Edits on a Helical Minibinder for RecX

Target: the regulatory protein RecX from a Clostridiaceae bacterium (possibly one domain of it), sequence MVITSIEHVKDKKMLRIFIDDMYAFSIPHNEYLQNPLSENEEITEEQVKYIRENVLVRAARERAVRFLYSRDRSEEEVINKLIFKGFDKDVAKNAAQSLKAIGYIDDNRYARRYLTERIRLKSLSKKALQMELKRKGISDEIIDEALSEFEIEDEEVAYRAAKKKFSKYDIEDKKVQLRIMRFLAHRGFSTETVRKVIKYLQGSRGNYNE
Starting binder, the first template: SNEEIREELHEIELELLVIYLEEYEAAKAGYYDYSYYDEDYGPYNEEYAKYRLEARLEVWKISEEELRKYKEEN

Folding the sequences together gives this model.
């Protein structure tokens, strides 16, 4: 087989390698400098396999660790990041799987830490938390298991959030009630939960002593 | 093997964690005041800097002692 062209991908610091006029693989520029390839050079299938399994997967793992450095990531986030950076899909998946095997990627740990932080920092409904985790690629089974570890009562969460934000407002004012409804709806609370929270706030009799 | 992968990544992990260690030391010494940077950042303080460092050390199985030795040698 012959390397027929080498194409630069400017935005990704990657080179696209073509063998016998067909796309073969993408290699990071820094790895190319350490493993030079030339147009019209002969290359074997064994050399291509070695590059994919040893050079490219190792490079992808290092890039993934730089992504994982700042926080835990879901398996899907890591794979998508590597593909975005220009790694081939099979290389990205292999790298992610090897990091999963040593515990650097763990969707269960990701879900639990995500919920701990979101529950502390945000006042979101259980449904909103489920949807956020689904968008991260976490399976329903892991989501359900992780949520079972938390005592999430939507009415209580919504009441505390609304009370904190609207403590200085007149709850009997219909404009204030509309703001409360929008505030809670944006956080994923049901209409029934919103109605109950407004009723609870009205019952607190905060119109003079506070 | 899994052990070979851990060895492959060990030095880059130490290099990255030194950044967190330096941020923690700066916060502990009072040199870092993020209140002027961006309202979208959460409160950054010594406690959060320490938590972030310890969480990453736990996952990567690196001790704080090992990290500090690496920083001193490099």
């Amino acid at each position: 087989m012959v390397i027929t062209s080498i194409e630069h991908v400017k935005d990704k610091k990657m080179l696209r390698i073509f063998i016998d006029d067909m796309y073969a693989f993408s290699i990071p520029h820094n790895e190319y400098l350490q493993n030079p390839l030339s147009e019209n050079e002969e290359i074997t299938e064994e050399q291509v396999k070695y590059i994919r399994e040893n050079v490219l997967v190792r490079a992808a793992r290092e890039r993934a660790v730089r992504f994982l450095y700042s926080r835990d990531r879901s398996e899907e986030e890591v794979i998508n990041k590597l593909i975005f950076k220009g790694f081939d899909k099979d290389v990205a998946k292999n790298a992610a799987q090897s990091l999963k095997a040593i515990g650097y990627i763990d969707d269960n740990r990701y879900a639990r830490r995500y919920l701990t932080e979101r529950i502390r920092l945000k006042s979101l409904s259980k449904k909103a938390l489920q949807m956020e985790l689904k968008r991260k690629g976490i399976s329903d089974e892991i989501i359900d298991e992780a949520l079972s570890e938390f005592e999430i009562e939507d009415e209580e969460v919504a009441y505390r959030a609304a009370k904190k934000k609207f403590s200085k407002y007149d709850i009997e004012d219909k404009k204030v009630q509309l703001r409360i409804m929008r505030f809670l709806a944006h956080r994923g609370f049901s209409t029934e939960t919103v109605r109950k929270v407004i009723k609870y706030l009205q019952g607190s009799r905060g119109n003079y002593n506070e | 093997s899994n052990e070979e992968i851990r060895e492959e990544l060990h030095e880059i992990e130490l290099e990255l964690l030194v950044i967190y260690l330096e941020e923690y030391e700066a916060a502990k010494a009072g040199y870092y005041d993020y209140s002027y940077y961006d309202e979208d950042y959460g409160p950054y303080n010594e406690e959060y800097a320490k938590y972030r460092l310890e969480a990453r050390l736990e996952v990567w199985k690196i001790s704080e002692e090992e990290l500090r030795k690496y920083k001193e040698e490099n």

Every verdict on binding here rests on a computed interface score, and the structures are computed too; nothing was measured.

1. Q: The variant Leu9Pro/Leu16Val changes two residues of the binder's helix 1. How does it compare with the template?
A: Predicted binding is reduced, so the template stays. In the template, Leu9 lies against target Arg61, Glu62, Val65 and Tyr104, and Leu16 against target Arg66 and Tyr69. The model finds no dependable placement for the variant, so its new contacts are unknown. Proline fits poorly inside a helix, which may contribute, but the two edits cannot be separated.

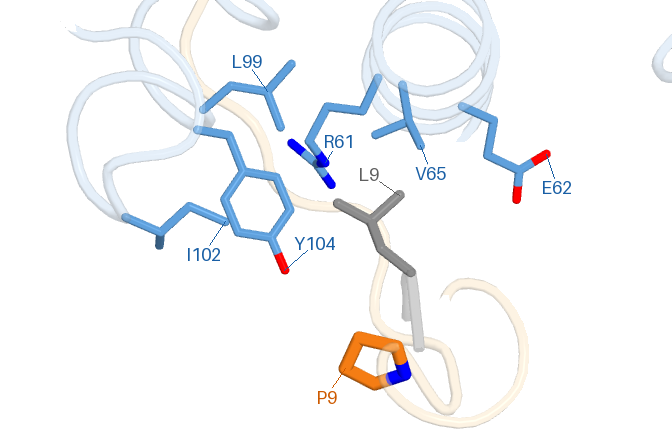
Close-up of Leu9Pro laid onto the earlier design's pose, with the old side chain gray, the new one orange, and target residues including Arg61, Glu62, Val65 and Tyr104 blue. The close-ups each come from a single predicted structure, whose polar contacts are dashed; the discussion ignores those that don't recur across predictions.

2. Q: What does Leu16Tyr, a single edit on helix 1, do?
A: The variant is inferior by the score, and the template is kept. Leu16 packs against target Arg66 and Tyr69; with tyrosine there, the predicted pose is too uncertain to read. As this edit stands alone, the drop belongs to it. Tyrosine is larger and more polar than leucine, so it may suit this spot less well.

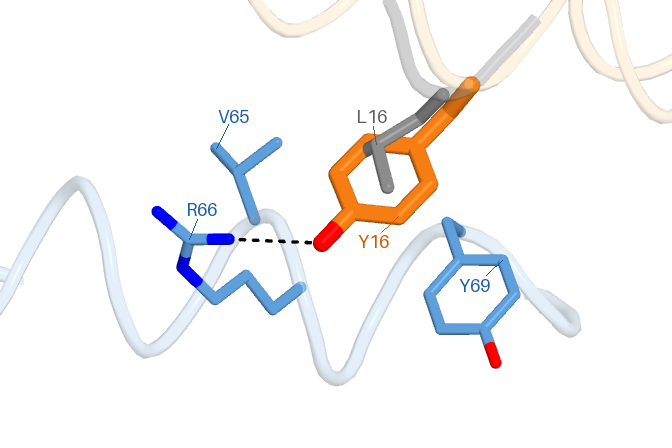
Close-up of Leu16Tyr with target Val65, Arg66 and Tyr69.

3. Q: Arg6Phe/Leu9Ala/Ile19Val alters three positions along helix 1. Is it better or worse?
A: It is predicted to bind more weakly, and none of the edits is carried forward. Arg6 sits on target Ile102, Leu9 covers Arg61, Glu62, Val65 and Tyr104, and Ile19 only grazes Tyr69. No trustworthy pose shows what replaces these contacts. Alanine's small side chain probably covers less of the target than Leu9 did, though the blame could lie with any of the three.

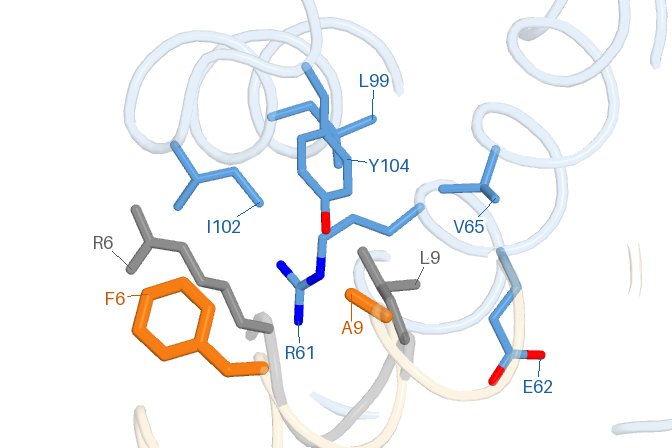
Close-up of Leu9Ala and Arg6Phe laid onto the earlier design's pose, with target residues including Arg61, Glu62, Ile102 and Tyr104.

4. Q: Ile5Leu swaps one nonpolar residue for another near the start of helix 1. Does it matter?
A: By the score, yes: the variant is inferior, and isoleucine stays in the template. Ile5 rests on target Arg61, while leucine's contacts cannot be read with confidence. The two side chains have the same size and polarity and differ only in shape, so the contacts offer no clear explanation.

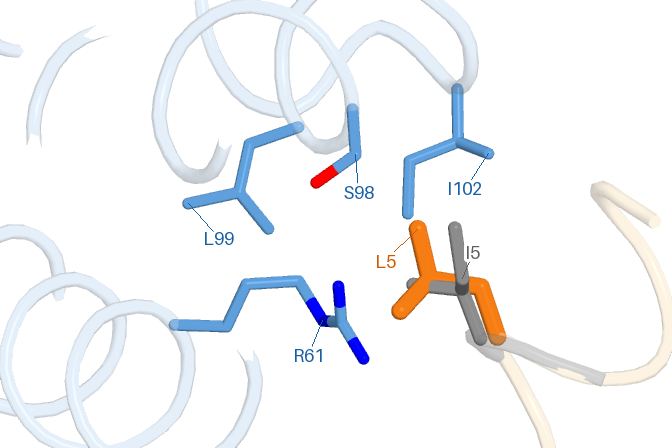
Close-up of Ile5Leu with target Arg61, Ser98, Leu99 and Ile102.

5. Q: How does Arg6Val/Leu16Val/Ile19Met, all on helix 1, fare?
A: Predicted binding is reduced and the template does not change. The residues replaced are Arg6, on target Ile102; Leu16, on target Arg66 and Tyr69; and Ile19, with its slight touch on Tyr69. The variant's own contacts remain unresolved. Valine is shorter than leucine and may fill position 16 less fully, but the result belongs to the trio.

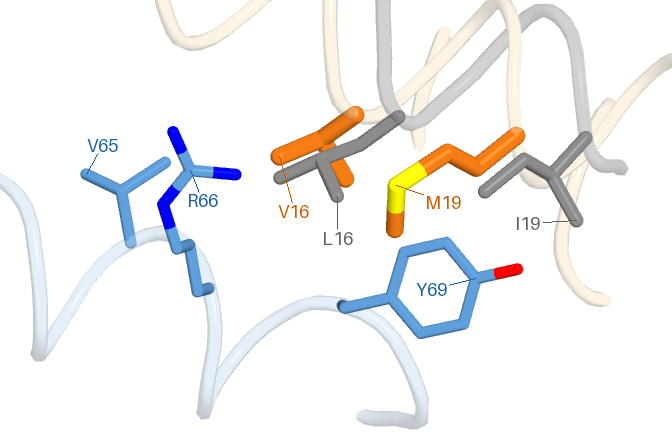
Close-up of Leu16Val and Ile19Met with target Val65, Arg66 and Tyr69.

6. Q: Ile5Tyr/Ile12Tyr/Val59Trp places large aromatic residues at two helix 1 positions and one on helix 2. What follows?
A: The template is superior by the score and remains in place. There, Ile5 meets target Arg61, Ile12 meets Glu62 and Arg66, and Val59 meets Tyr104 and Arg109. The variant has no reliable predicted arrangement. The added bulk may crowd the interface, although no single edit can be singled out.

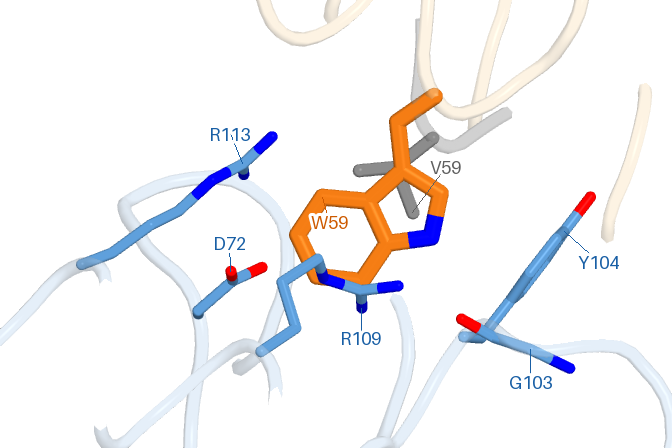
Close-up of Val59Trp laid onto the earlier design's pose, with target residues including Asp72, Tyr104 and Arg109.

7. Q: Arg6Phe/Glu13Trp exchanges two charged helix 1 residues for aromatic ones. Does the score rise or fall?
A: It falls: the variant is predicted to bind more weakly, and the template holds. Arg6 packs on target Ile102, and Glu13 both hydrogen-bonds to and packs against target Tyr104. What the new residues touch is left open by the model. Tryptophan is far bulkier than glutamate and may not fit beside Tyr104, but Arg6Phe could matter as much.

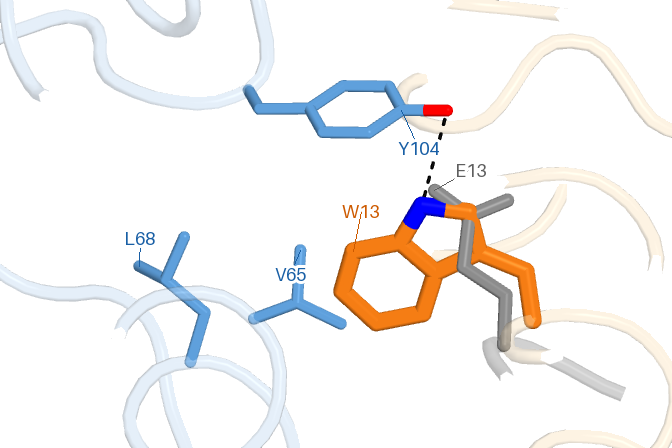
Close-up of Glu13Trp with target Val65, Leu68 and Tyr104.

8. Q: Leu16Met/Arg56His/Val59Phe edits helix 1 once and helix 2 twice. What is the result?
A: Predicted binding is reduced; the template is retained. Arg56 is the busiest of the three: its side chain hydrogen-bonds to the backbone of target Leu68 and forms a salt bridge with Asp72, despite lying near the like-charged Arg113. Leu16 packs on Arg66 and Tyr69, and Val59 on Tyr104 and Arg109. The variant's pose is not resolved. Histidine is shorter and less reliably charged than arginine, so the salt bridge may suffer, but the edits came together.

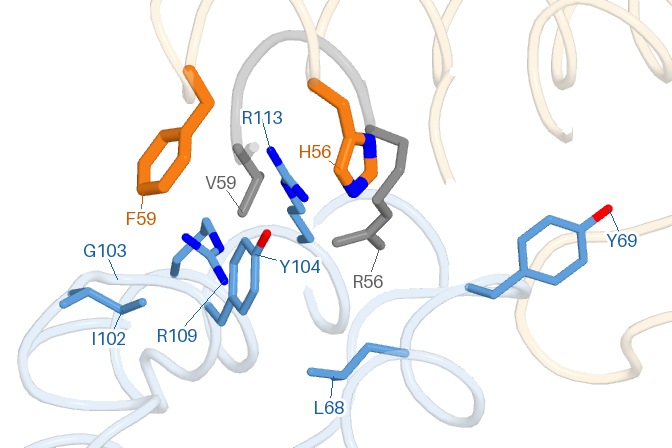
Close-up of Val59Phe and Arg56His with target residues including Leu68, Tyr69, Tyr104 and Arg109.

9. Q: Leu9Glu puts a negative charge in the middle of helix 1. Better or worse?
A: Worse: the variant is inferior by the score, and Leu9 stays. The leucine packs against target Arg61, Glu62, Val65 and Tyr104; the glutamate's contacts cannot be established. Target Arg61 might welcome the charge, but Glu62 would repel it and Val65 offers it nothing, a likely reason for the drop.

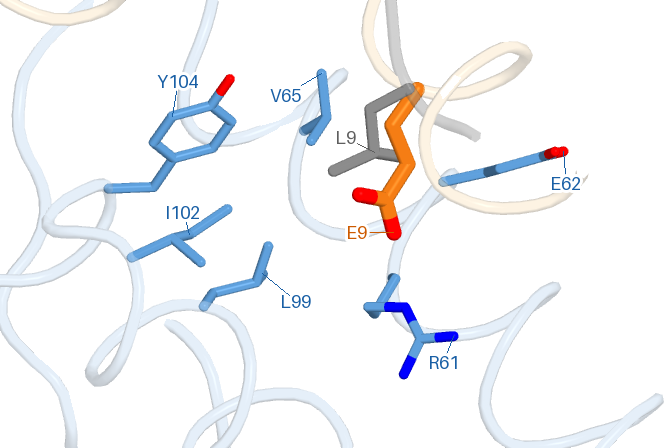
Close-up of Leu9Glu laid onto the earlier design's pose, with target residues including Arg61, Glu62, Val65 and Tyr104.

10. Q: Arg56Ser shortens one helix 2 side chain. What happens?
A: The variant is predicted to bind more weakly, and the template keeps its arginine. Arg56 holds the backbone of target Leu68 by a hydrogen bond and Asp72 by a salt bridge. The model gives no firm picture of the serine, but a short, uncharged side chain cannot form that salt bridge, which probably accounts for the loss.

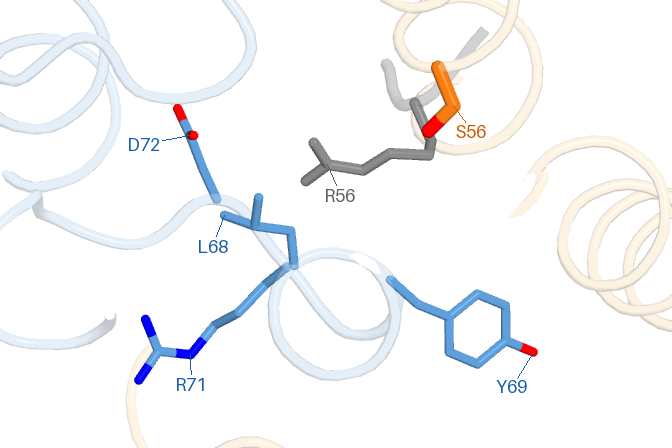
Close-up of Arg56Ser with target Leu68, Tyr69, Arg71 and Asp72.

11. Q: Trp60Phe/Glu72Ala edits helix 2 and the binder's tail end, in helix 3. How does it compare?
A: Predicted binding is improved, and both edits enter the template. Trp60 packs on target Val65, Tyr69 and Tyr104; Phe60 keeps the two tyrosines and gives up Val65. Residue 72 has no lasting contact with the target before or after. The smaller aromatic ring may simply fit better, but the gain is shared by the pair.

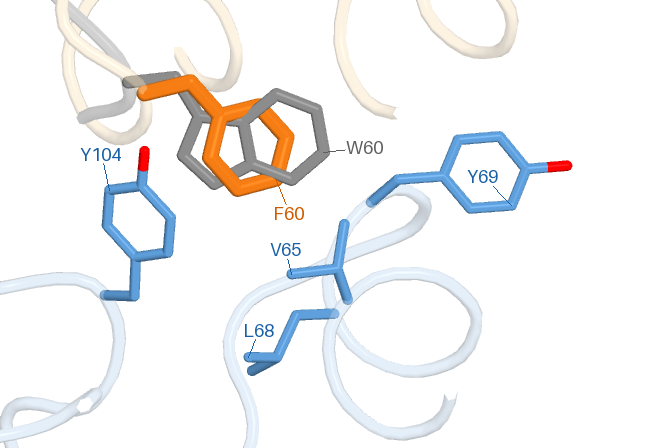
Close-up of Trp60Phe with target Val65, Leu68, Tyr69 and Tyr104.

12. Q: Tyr20Leu is a single edit near the middle of helix 1. What does it bring?
A: The variant is far superior by the score and becomes the template. Tyr20 packs on target Tyr69 and Ser70, whereas Leu20 keeps only Tyr69. Elsewhere, the binder's loop gains contacts: Asp40 packs on target Tyr114 and forms a salt bridge with Lys136, and Tyr41 packs on Arg71. A smaller, nonpolar side chain may suit Tyr69 better and let the loop settle.

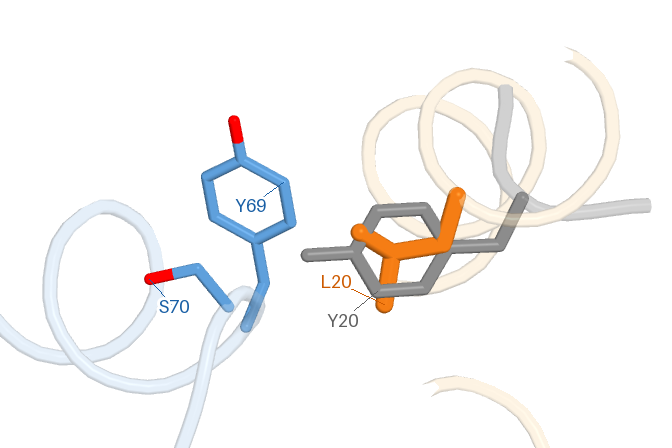
Close-up of Tyr20Leu with target Tyr69 and Ser70.

13. Q: What does Arg6Pro, alone on helix 1, do to the template?
A: Predicted binding is much reduced, and the edit is dropped. In the current template, Arg6 packs on target Ile102 and its side chain hydrogen-bonds to that residue's backbone. Pro6 merely skims Arg61 and Ile102. Asn2 loses Ile102, Leu9 loses Arg61, and Ile5 trades Arg61 for Tyr104. Proline cannot supply arginine's hydrogen bond, a probable part of the cost.

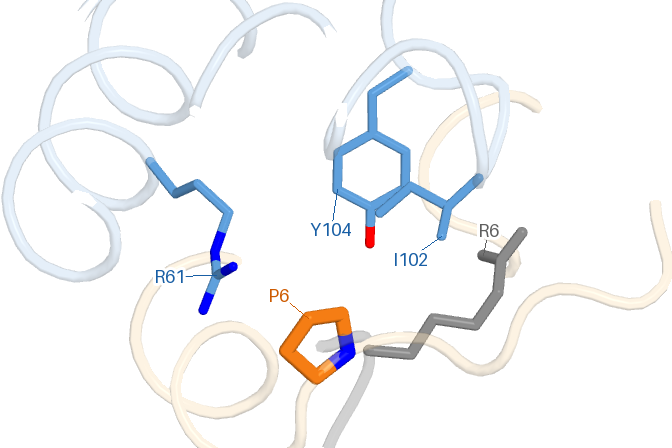
Close-up of Arg6Pro with target Arg61, Ile102 and Tyr104.

14. Q: Glu8Tyr/Tyr41Glu/Arg56Gly touches helix 1, the loop and helix 2. Is it an advance?
A: No; it is predicted to bind far more weakly, and the template stands. Glu8 forms salt bridges with target Arg58 and Arg61, while Tyr8 packs on Arg58 and Glu62. Position 41 moves from Arg71 and Glu117 to Leu121. Arg56 loses its bonds to Leu68 and Asp72, leaving a glycine that hardly meets Tyr69. Asp38 also loses its salt bridge with Arg71. Lost charge pairing is the likely theme, with no one edit isolated.

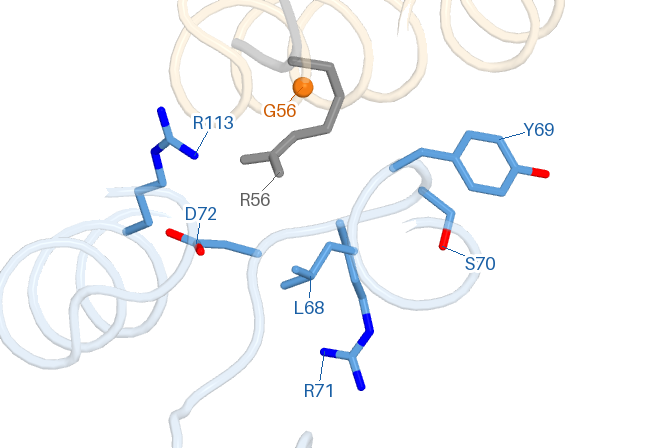
Close-up of Arg56Gly with target residues including Leu68, Tyr69, Asp72 and Arg113.

15. Q: Arg6Glu/Arg56Tyr/Val59Met replaces one helix 1 residue and two on helix 2. What does the score say?
A: The variant is far inferior, so nothing is carried over. At stake are Arg6's hold on target Ile102, Arg56's salt bridge with Asp72 and bond to the Leu68 backbone, and Val59's packing on Tyr104 and Arg109. The new pose is not dependable. Neutral tyrosine cannot pair with Asp72 as arginine does, which may explain some of the fall.

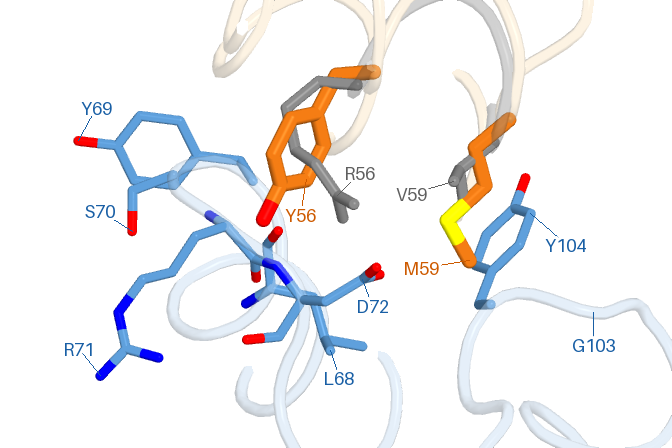
Close-up of Arg56Tyr and Val59Met laid onto the earlier design's pose, with target residues including Leu68, Asp72 and Tyr104.

16. Q: Glu13Val/Ala29Arg/Ala55Ser makes two edits on helix 1 and one on helix 2. Which way does it go?
A: Predicted binding is improved, and all three edits join the template. Glu13 gives up its hydrogen bond and packing with target Tyr104, and Val13 makes only faint contact with Val65 and Tyr104. Residue 29 has no steady contact, and residue 55 stays at the edge of Arg113. Arg56 is no longer close to like-charged Arg109, but the contacts do not clearly explain the gain.

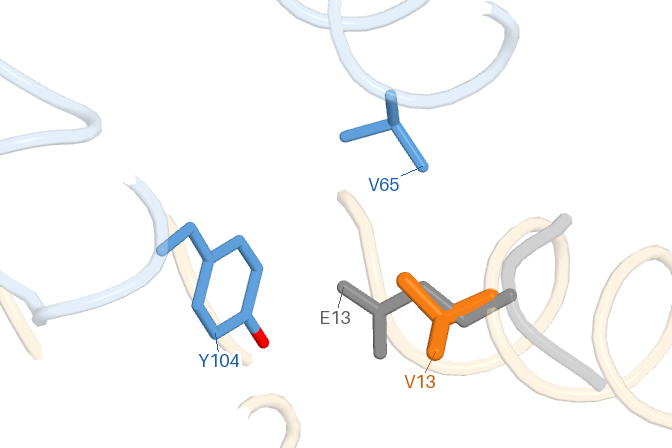
Close-up of Glu13Val with target Val65 and Tyr104.

17. Q: Leu20Tyr/Arg52Thr/Val59His changes helix 1 once and helix 2 twice. Does it help?
A: The variant is inferior by the score, and the template remains. Tyr20 still packs on target Tyr69 and adds a hydrogen bond to its backbone. Thr52 loses Arg52's packing on Ser70, probably because it is shorter. His59 leaves Tyr104 and Arg109 to pack on Asp72, with a hydrogen bond to the Tyr104 backbone. Ile19's contact with Tyr69 and Glu39's backbone bond to Arg118 also go. The new bonds do not offset the whole.

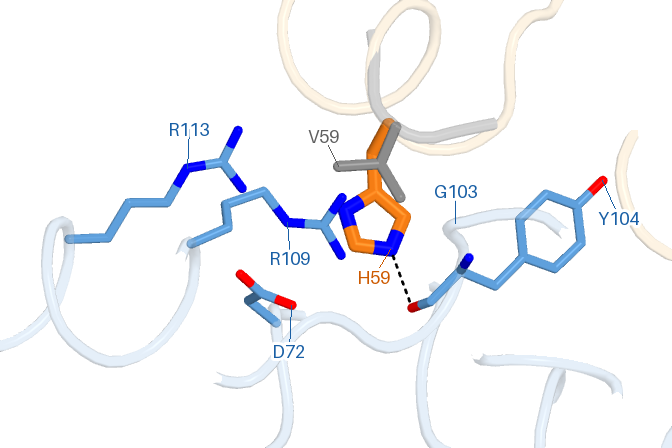
Close-up of Val59His with target residues including Asp72, Tyr104 and Arg109.

18. Q: Glu8Tyr/Leu20Phe puts two aromatic residues on helix 1. What is the outcome?
A: Predicted binding is much reduced, and the template is unchanged. Glu8 packs on target Arg58 and forms a salt bridge with Arg61, though it sits near like-charged Glu62. Tyr8 packs on Arg58 and Glu62 but, being neutral, cannot keep the salt bridge, a likely cost. Phe20 still packs on Tyr69. Leu16 loses Val65, and Leu9 loses Glu62. The edits' shares are unknown.

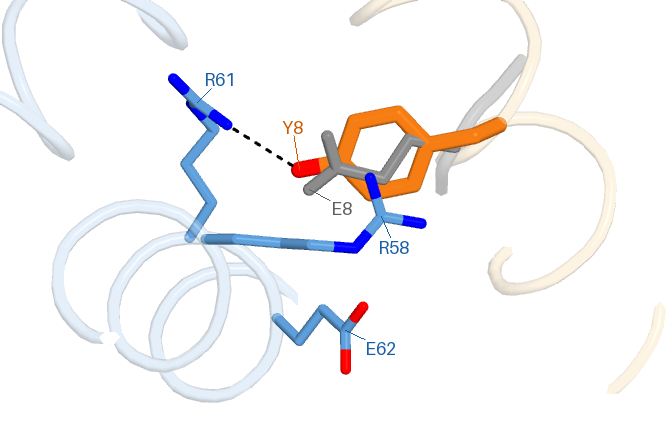
Close-up of Glu8Tyr with target Arg58, Arg61 and Glu62.

The best design overall is the template set by Glu13Val/Ala29Arg/Ala55Ser, which also carries Trp60Phe, Glu72Ala and Tyr20Leu. It is predicted to bind far more tightly than the starting binder: SNEEIREELHEIVLELLVILLEEYEAAKRGYYDYSYYDEDYGPYNEEYAKYRLESRLEVFKISEEELRKYKAEN

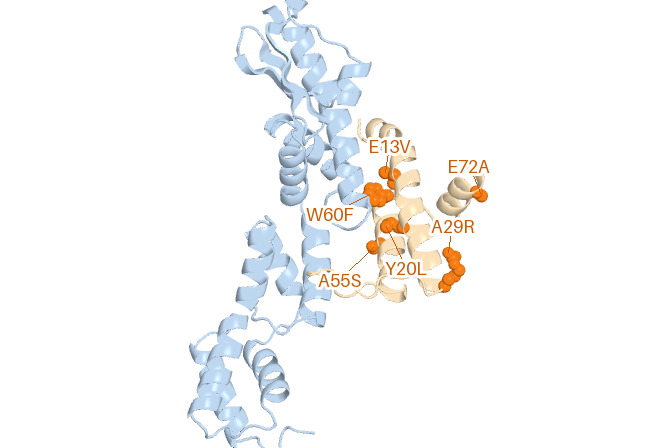
The whole final complex, target pale blue and binder pale orange, with the side chains that differ from the start shown as orange spheres.

What this target wants from a binder, as the predictions favor it, is a nonpolar stripe on helix 1 flanked by well-placed charges. Ile5, Leu9, Ile12, Leu16, Ile19 and Leu20 line the target from Arg61 to Tyr69. Single edits support keeping Ile5, Leu9 and Leu16, and favor leucine over tyrosine at 20. Arg56 should stay arginine, for target Asp72 and the Leu68 backbone; serine alone lowers the score. Arg6 is also worth keeping, and proline there is costly. A negative Glu8 suits target Arg58 and Arg61, though tyrosine was tried there only alongside other edits. At 59, valine outlasts tryptophan, phenylalanine, methionine and histidine, again never tested alone. Phenylalanine at 60 and valine at 13 arrived in improved groups, so their own worth is less certain. In the loop, Asp40 pairs with target Arg71 and Lys136. Best avoided are a charge at 9, tyrosine at 16, and the loss of arginine at 6 or 56.